Client: The target is a type II toxin-antitoxin system RelE/ParE family toxin, with this sequence: MATVLLHPDVEKKLENLPNDIEDRIRSKLKEAGKNPDRHLKPLKGRDEYSLRIGKRRAIIYWNDQQDELRVLEIDTRDTVYQ

The starting binder is this nanobody: QVQLVESGGALVQPGGSLRLSCAASGFTFSDTPMRWYRQAPGKEREWVAGISSDGILKSYEDSVEGRFTISRDDARNTVYLQMNSLKPEDTAVYYCAAYFKPGRTSGYLYWGQGTQVTVSS

The two are predicted to dock like this:
Amino acid sequence: MATVLLHPDVEKKLENLPNDIEDRIRSKLKEAGKNPDRHLKPLKGRDEYSLRIGKRRAIIYWNDQQDELRVLEIDTRDTVYQ
Amino acid sequence: QVQLVESGGALVQPGGSLRLSCAASGFTFSDTPMRWYRQAPGKEREWVAGISSDGILKSYEDSVEGRFTISRDDARNTVYLQMNSLKPEDTAVYYCAAYFKPGRTSGYLYWGQGTQVTVSS
Repeated sequence: MATVLLHPDVEKKLENLPNDIEDRIRSKLKEAGKNPDRHLKPLKGRDEYSLRIGKRRAIIYWNDQQDELRVLEIDTRDTVYQ
Repeated sequence: QVQLVESGGALVQPGGSLRLSCAASGFTFSDTPMRWYRQAPGKEREWVAGISSDGILKSYEDSVEGRFTISRDDARNTVYLQMNSLKPEDTAVYYCAAYFKPGRTSGYLYWGQGTQVTVSS
């Protein structure tokens, strides 16, 4: 069972969501912490994993030596970068 | 009645360590996310760390990550903040808070009285 560490920006984003949506996302993150192998999918060509949460995705750095999942991002609607 | 009582604050030298405790009563602790905040003189109260009700989700403010560890002991209704490598910038009153979500609306925080941490020397 891994500890799930949320980046402060992710934490703020979750707190600004309606409570039921926030609770669903947090529940899925807890499930991933309990069984990362079952939930996390590696991103091709990157050192990170994705976690599907309904129509959203979380980008996760998995440090299996320290039994940690670091949640770096949660999918924020079709934001186009440069 | 909800009560949160912090303890463990002290005067320490830079580089030292402290462990803060927050004893909780009057609510179902095991169902309740807990947080630590701090307030330095002349500044607004700022969030430091958070832990989910089952202890699986944790988060830390950038300046304390790697130095502070939040944990909880549901058998003792207590949340802890282990603070290592303390710096003068960590000087503040530290508050424990319970995060309640009574339905579909946004939640609210119930605060403890605070415990003084002073890093000086």

Consultant: Every structure and every effect on binding discussed here is a computational prediction, not a measurement.

Client: Numbering sequentially along each chain, how would binding shift if the binder took on T105Y?

Consultant: It would probably strengthen. In the CDR3 loop, T105 makes a backbone hydrogen bond to target N19. The tyrosine instead rests against target P18, a pairing that suits an aromatic ring. Binder R104 and S106 gain backbone hydrogen bonds to N19, and R104 also meets target D20. This variant becomes the parent sequence, the best so far and the base for further substitutions.

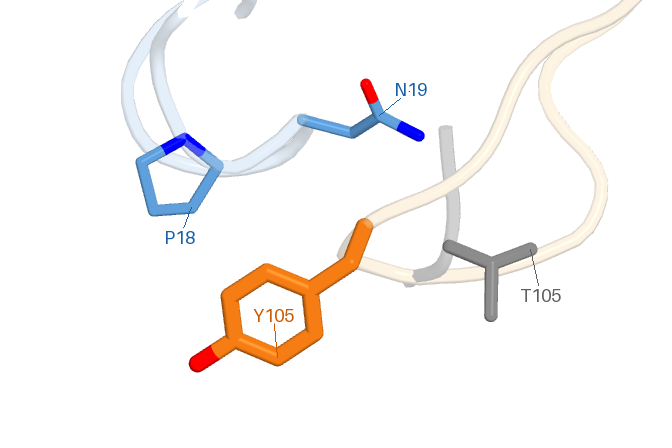
T105Y beside target P18 and N19, with the old side chain in gray, the new one in orange and target residues in blue. Here and below, any dashes link polar atoms that lie close in one sampled model; the text follows the consensus of the predictions, so the two can differ.

Client: Is the K101Y variant predicted to improve on the parent sequence?

Consultant: No, it is a large step backward. K101 in CDR3 lies against target N19 and forms salt bridges with target E22 and D23. With tyrosine, no reliable binding arrangement emerges, probably because a neutral ring cannot balance those two acids.

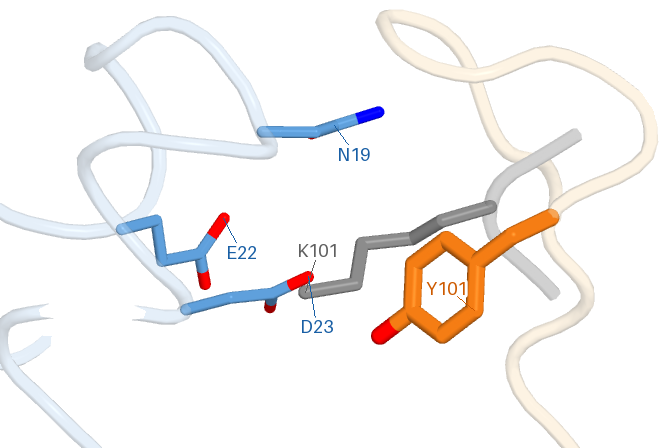
K101Y laid onto the parent's pose, near target N19, E22 and D23.

Client: Characterise the effect of S59T on binding.

Consultant: Strongly unfavourable, by prediction. S59 in CDR2 sits against target L6 and E11, and the threonine variant cannot be placed with confidence. Threonine keeps the hydroxyl and adds only a methyl group, so the site may have little room for branching.

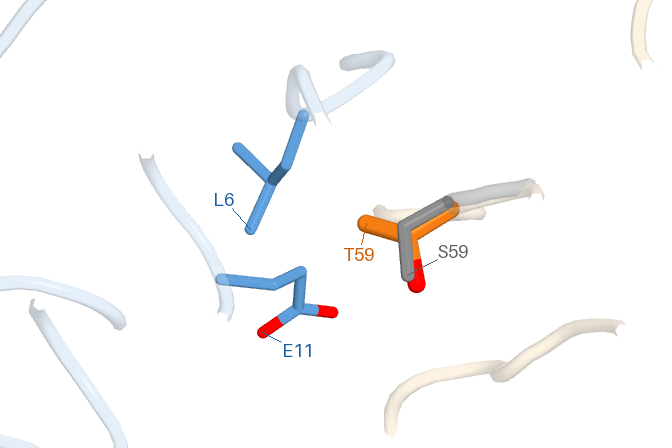
S59T overlaid on the parent's pose, with target L6 and E11.

Client: What would happen to binding with D54T/K58I/Y105G?

Consultant: It would likely weaken sharply. In CDR2, D54 forms a salt bridge with target K30, while K58 contacts target T3 and pairs its backbone with target V4 and L6. The variant removes both charges, along with the CDR3 ring that covers target P18, and has no dependable fit. The blame cannot be assigned to any one substitution.

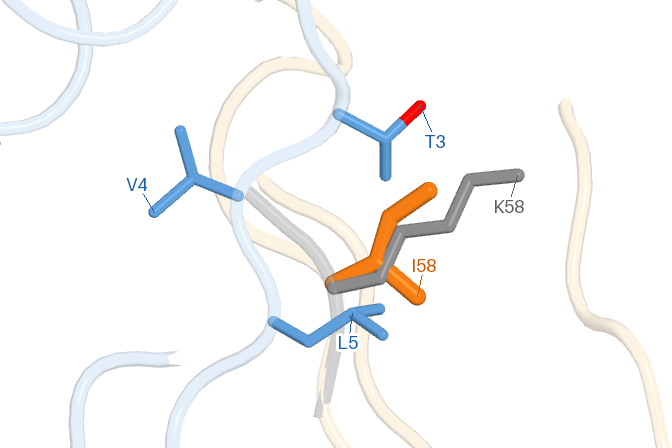
K58I laid onto the parent's pose, beside target T3, V4 and L5.

Client: Is K101W expected to beat the parent sequence?

Consultant: No, it falls far behind, with no convincing complex. Tryptophan offers plenty of surface but cannot replace the lysine's salt bridges to target E22 and D23. Two aromatics now fail here, which suggests a need for positive charge, a slender side chain, or both.

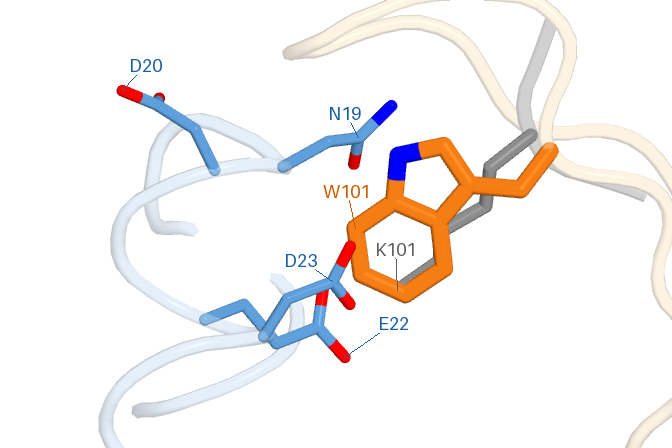
K101W superimposed on the parent's pose, near target N19, D20, E22 and D23.

Client: How would you describe the effect of R35A?

Consultant: Very unfavourable: predicted binding suffers badly. R35 in CDR1 forms a salt bridge with target E15. Alanine has neither the reach nor the charge for that, which plausibly explains why the binder's placement becomes uncertain.

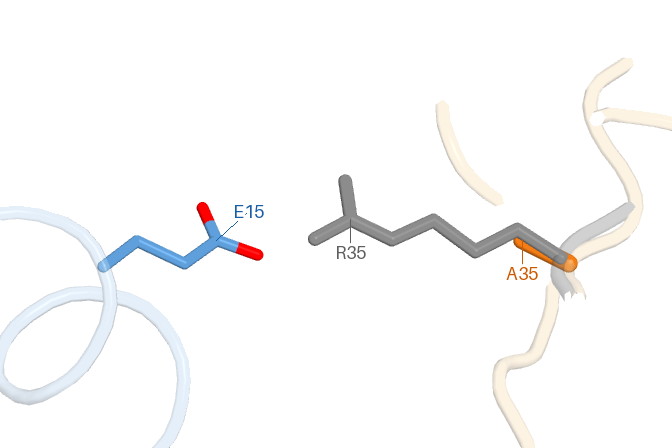
R35A laid onto the parent's pose, opposite target E15.

Client: How would binding respond to L57N?

Consultant: It would likely be much weaker. L57 in CDR2 nestles among target V4, R26, L29 and K30, where hydrophobic side chains and the carbon stems of basic ones suit a leucine. Asparagine is similar in size but polar, so burying it is probably costly, and the variant finds no reliable fit.

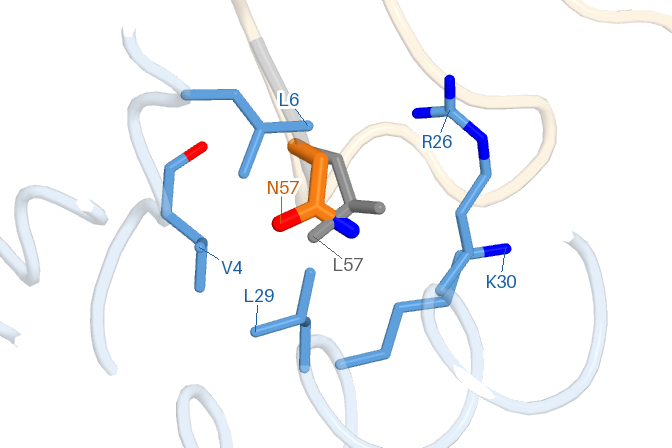
L57N overlaid on the parent's pose, among target V4, L6, R26, L29 and K30.

Client: Is T32S predicted to be an improvement?

Consultant: No, roughly equal. Neither threonine nor serine at this CDR1 position keeps a steady contact with the target, so the lost methyl group appears to matter little. The parent sequence still carries only T105Y.

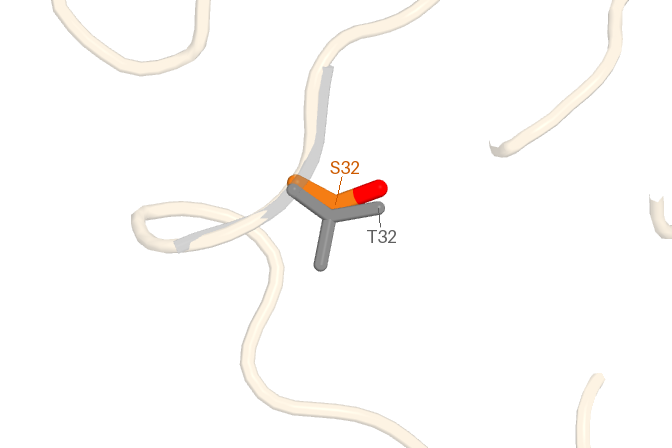
T32S, with no target residue close enough to be drawn.

Client: Characterise the effect of I56H/R104P.

Consultant: Strongly unfavourable in the predictions. I56 in CDR2 lies against target V4, K30 and K34 and pairs its backbone with V4. R104 in CDR3 contacts target P18, hydrogen bonds to N19 and forms a salt bridge with D20. The variant yields no trustworthy complex, and with two parts of the interface changed together, their effects cannot be separated.

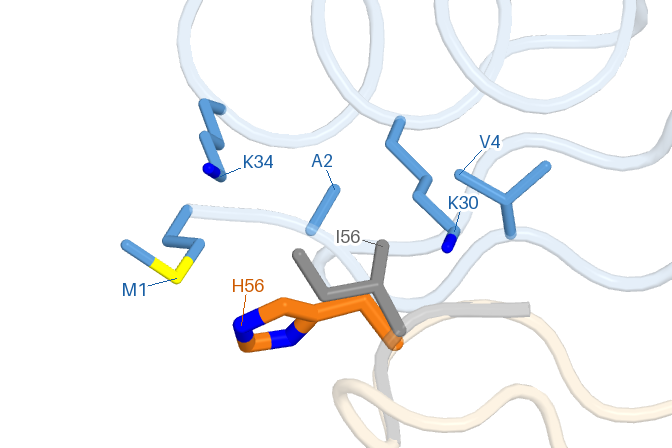
I56H laid onto the parent's pose, near target M1, A2, V4, K30 and K34.

Client: How would binding shift with S52R?

Consultant: It would probably weaken greatly. S52 in CDR2 only grazes target K30, yet the arginine variant has no settled position. A long, positive side chain may be crowded or repelled beside that lysine.

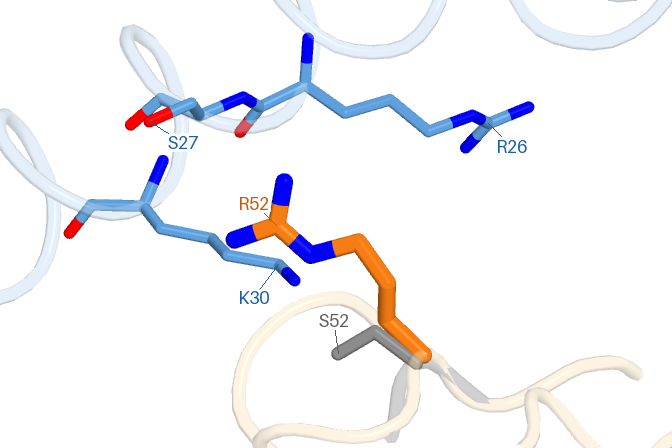
S52R superimposed on the parent's pose, by target R26, S27 and K30.

Client: Is S53Y expected to do better than the parent sequence?

Consultant: No, far worse. S53, also in CDR2, just brushes target K30, and with tyrosine the binder cannot be placed reliably. Bulk may be the trouble, but so slight a contact does not explain the size of the loss.

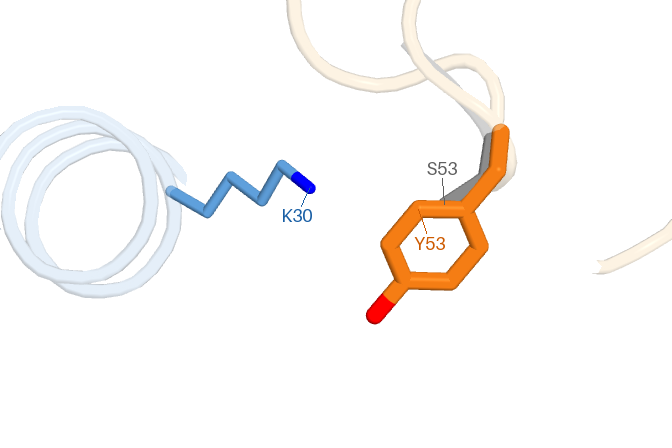
S53Y beside target K30.

Client: What is the effect of G107K?

Consultant: Strongly favourable: predicted binding improves greatly. G107 in CDR3 has no lasting target contact. The lysine lies along target E15 and N19, hydrogen bonds to N19 and the L17 backbone, and forms a salt bridge with E22. Its length and charge appear well matched to this acidic patch.

Elsewhere, binder R35 gains a salt bridge with target E11 while nearing the like charge of target R26. Framework W47 gains contact with target P8, and binder R104 loses its packing against target D20. G107K joins the parent sequence.

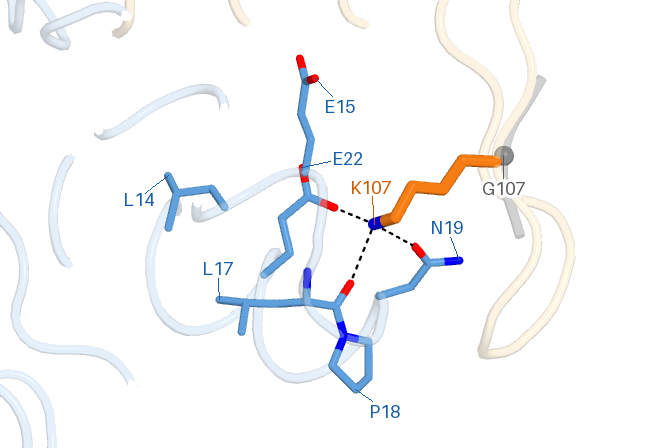
G107K among target L14, E15, L17, P18, N19 and E22.

Client: How would binding change if the binder took on S59D/Y99R?

Consultant: It would likely weaken a great deal. Binder D59 keeps the serine's contact with target L6 but presses a negative charge against target E11. In CDR3, Y99 only skims target E15 and E22, whereas R99 forms salt bridges with both, though close to the positive target R26. Either repulsion could outweigh the new bridges, and this pair alone cannot say which.

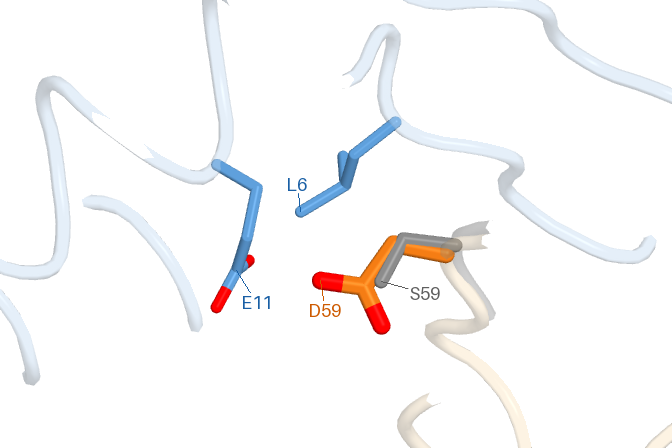
S59D next to target L6 and E11.

Client: Is P102V/S106G predicted to improve on the parent sequence?

Consultant: Yes, an improvement. In CDR3, P102 has no steady contact, while the valine lightly touches target N19. G106 keeps the serine's backbone hydrogen bond to N19, which needs no side chain, and binder S59 gains contact with target E11. These small changes hardly explain the gain, though the loop may settle more easily. Both substitutions are carried forward.

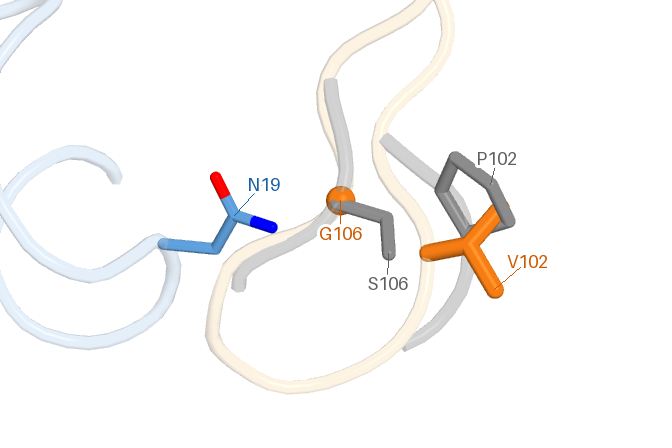
P102V/S106G near target N19.

Client: Characterise the effect of K107H.

Consultant: Unfavourable: modelled binding suffers. The lysine's salt bridge with target E22 and hydrogen bonds to target L17 and N19 disappear, leaving histidine in faint contact with target E15. Being shorter and mostly neutral, it presumably cannot serve the same partners. Binder S59 and Y60 also lose their contacts with target E11 and L5, respectively.

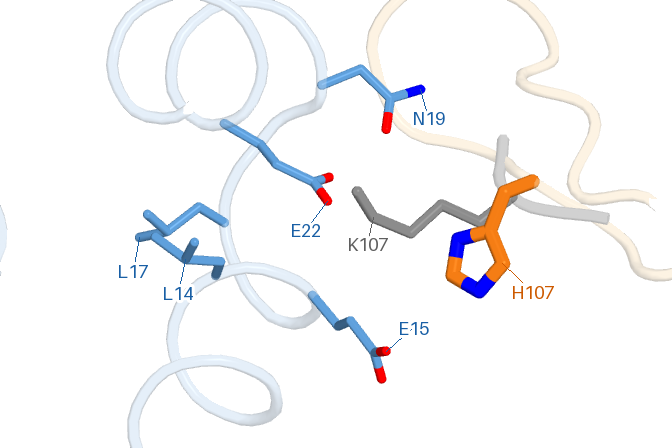
K107H among target L14, E15, L17, N19 and E22.

Client: What would R104P/G106S/K107G do to binding?

Consultant: It would probably weaken it severely, and no credible complex emerges. The variant removes the CDR3 side chains that form salt bridges with target D20 and E22, and restores serine where the backbone bonds to target N19. Undoing G107K is a natural suspect, given its benefit alone, but this variant does not isolate it.

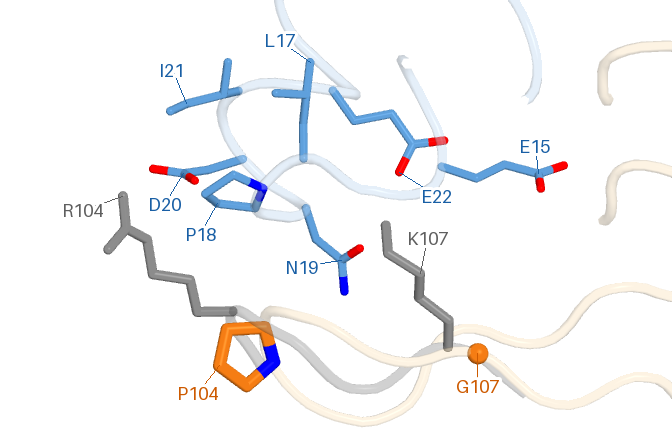
R104P and K107G with target E15, L17, P18, N19, D20, I21 and E22.

Client: Is K58Q/Y99F/R104W expected to be an improvement?

Consultant: No, a large step backward. The binder gives up the lysine beside target T3, the hydroxyl of a tyrosine near target E15 and E22, and the arginine paired with target D20. Its placement becomes unreliable. Lost charge or the bulk of tryptophan could contribute, but the individual shares are unknown.

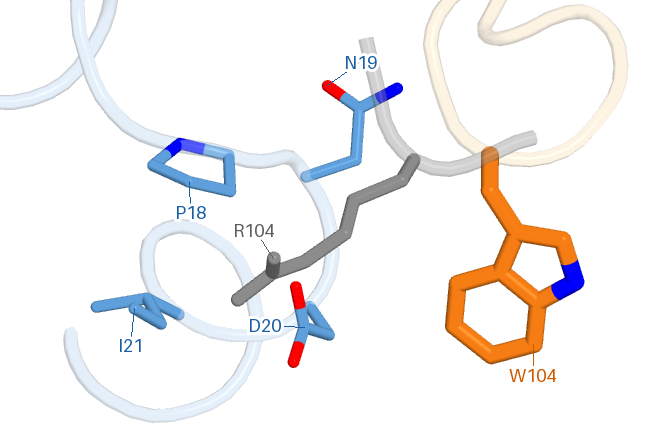
R104W laid onto the parent's pose, near target P18, N19, D20 and I21.

Client: How would you characterise I56H on its own?

Consultant: Unfavourable: binding is predicted to weaken. Histidine keeps the backbone hydrogen bond with target V4 and the contact with M1, but loses the isoleucine's packing against V4, K30 and K34. A polar ring seems less suited to those carbon-rich surfaces. Binder R35 gains packing against target E15, which does not make up the difference, so I56 stays.

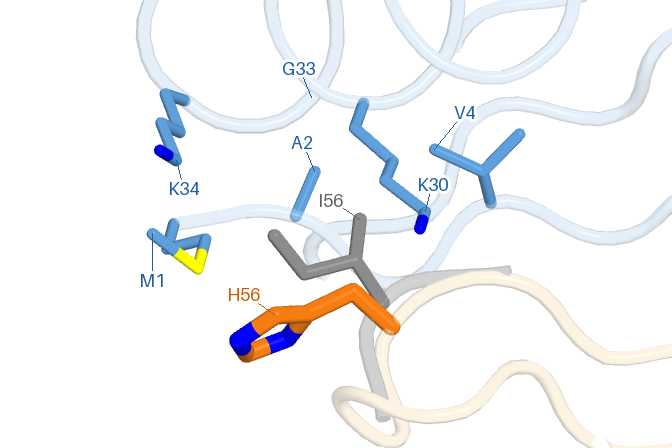
I56H near target M1, A2, V4, K30, G33 and K34.

Client: How would binding shift with S53D/Y99R/R104P?

Consultant: It would probably strengthen. Binder D53 turns a glancing contact with target K30 into a salt bridge, and R99 does the same with target E15 and E22, despite nearby target R26. P104 gives up the arginine's contact with target P18 and its bridge to D20, but keeps the backbone pairing with N19.

Elsewhere, binder S59 gains a hydrogen bond to target E11 as R35 loses its bridge there. Binder K101 is no longer close to target R26, and K107 loses its packing against target N19. No single substitution can take the credit, but Y99R and R104P are evidently tolerable in this setting, which points to S59D as the likelier problem in S59D/Y99R. All three are kept.

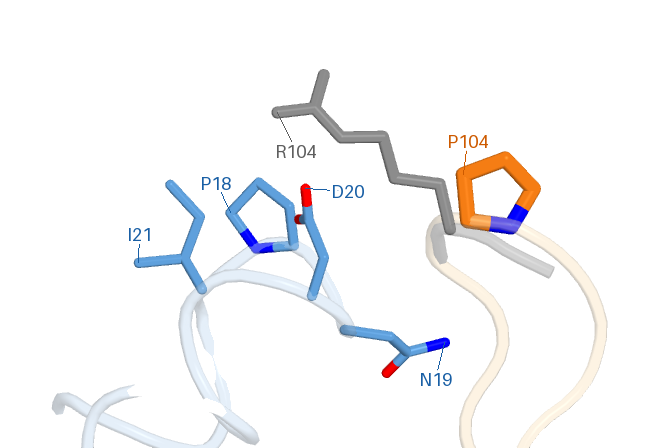
R104P beside target P18, N19, D20 and I21.

Client: Which design is best overall?

Consultant: The one carrying S53D/Y99R/P102V/R104P/T105Y/S106G/G107K. It is predicted to bind far better than the starting nanobody, with a confidently modelled interface. Its sequence is: QVQLVESGGALVQPGGSLRLSCAASGFTFSDTPMRWYRQAPGKEREWVAGISDDGILKSYEDSVEGRFTISRDDARNTVYLQMNSLKPEDTAVYYCAARFKVGPYGKYLYWGQGTQVTVSS

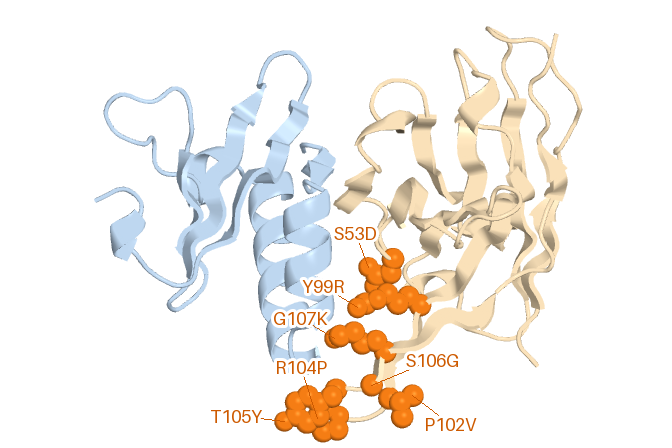
The whole final complex, with the target in pale blue, the binder in pale orange and side chains that differ from the start as orange spheres.

Client: What does this target want from a binder?

Consultant: The predictions favour two main areas of contact. In the first, the CDR2 backbone at positions 56 and 58 pairs with the target strand at V4 and L6, while aliphatic I56 and L57 lie against the helix around target K30. Acidic D53 and D54 on the binder complement that lysine, and a small, neutral S59 fits beside target E11. Framework W47, Y60 and E65 add contacts with target P8, L5 and R70.

In the second, they favour long, positive side chains facing target E15, E22 and D23. Binder R35, K101 and K107 each have support from single substitutions, and R99 only in combination. The CDR3 backbone hydrogen bonds to target N19, and an aromatic ring at binder position 105 covers target P18.

They disfavour polar replacements at binder positions 56 and 57, arginine at 52, tyrosine at 53, and branching or probably negative charge at 59. They also argue against aromatics at 101 and against giving up the positive charge at 35 or 107.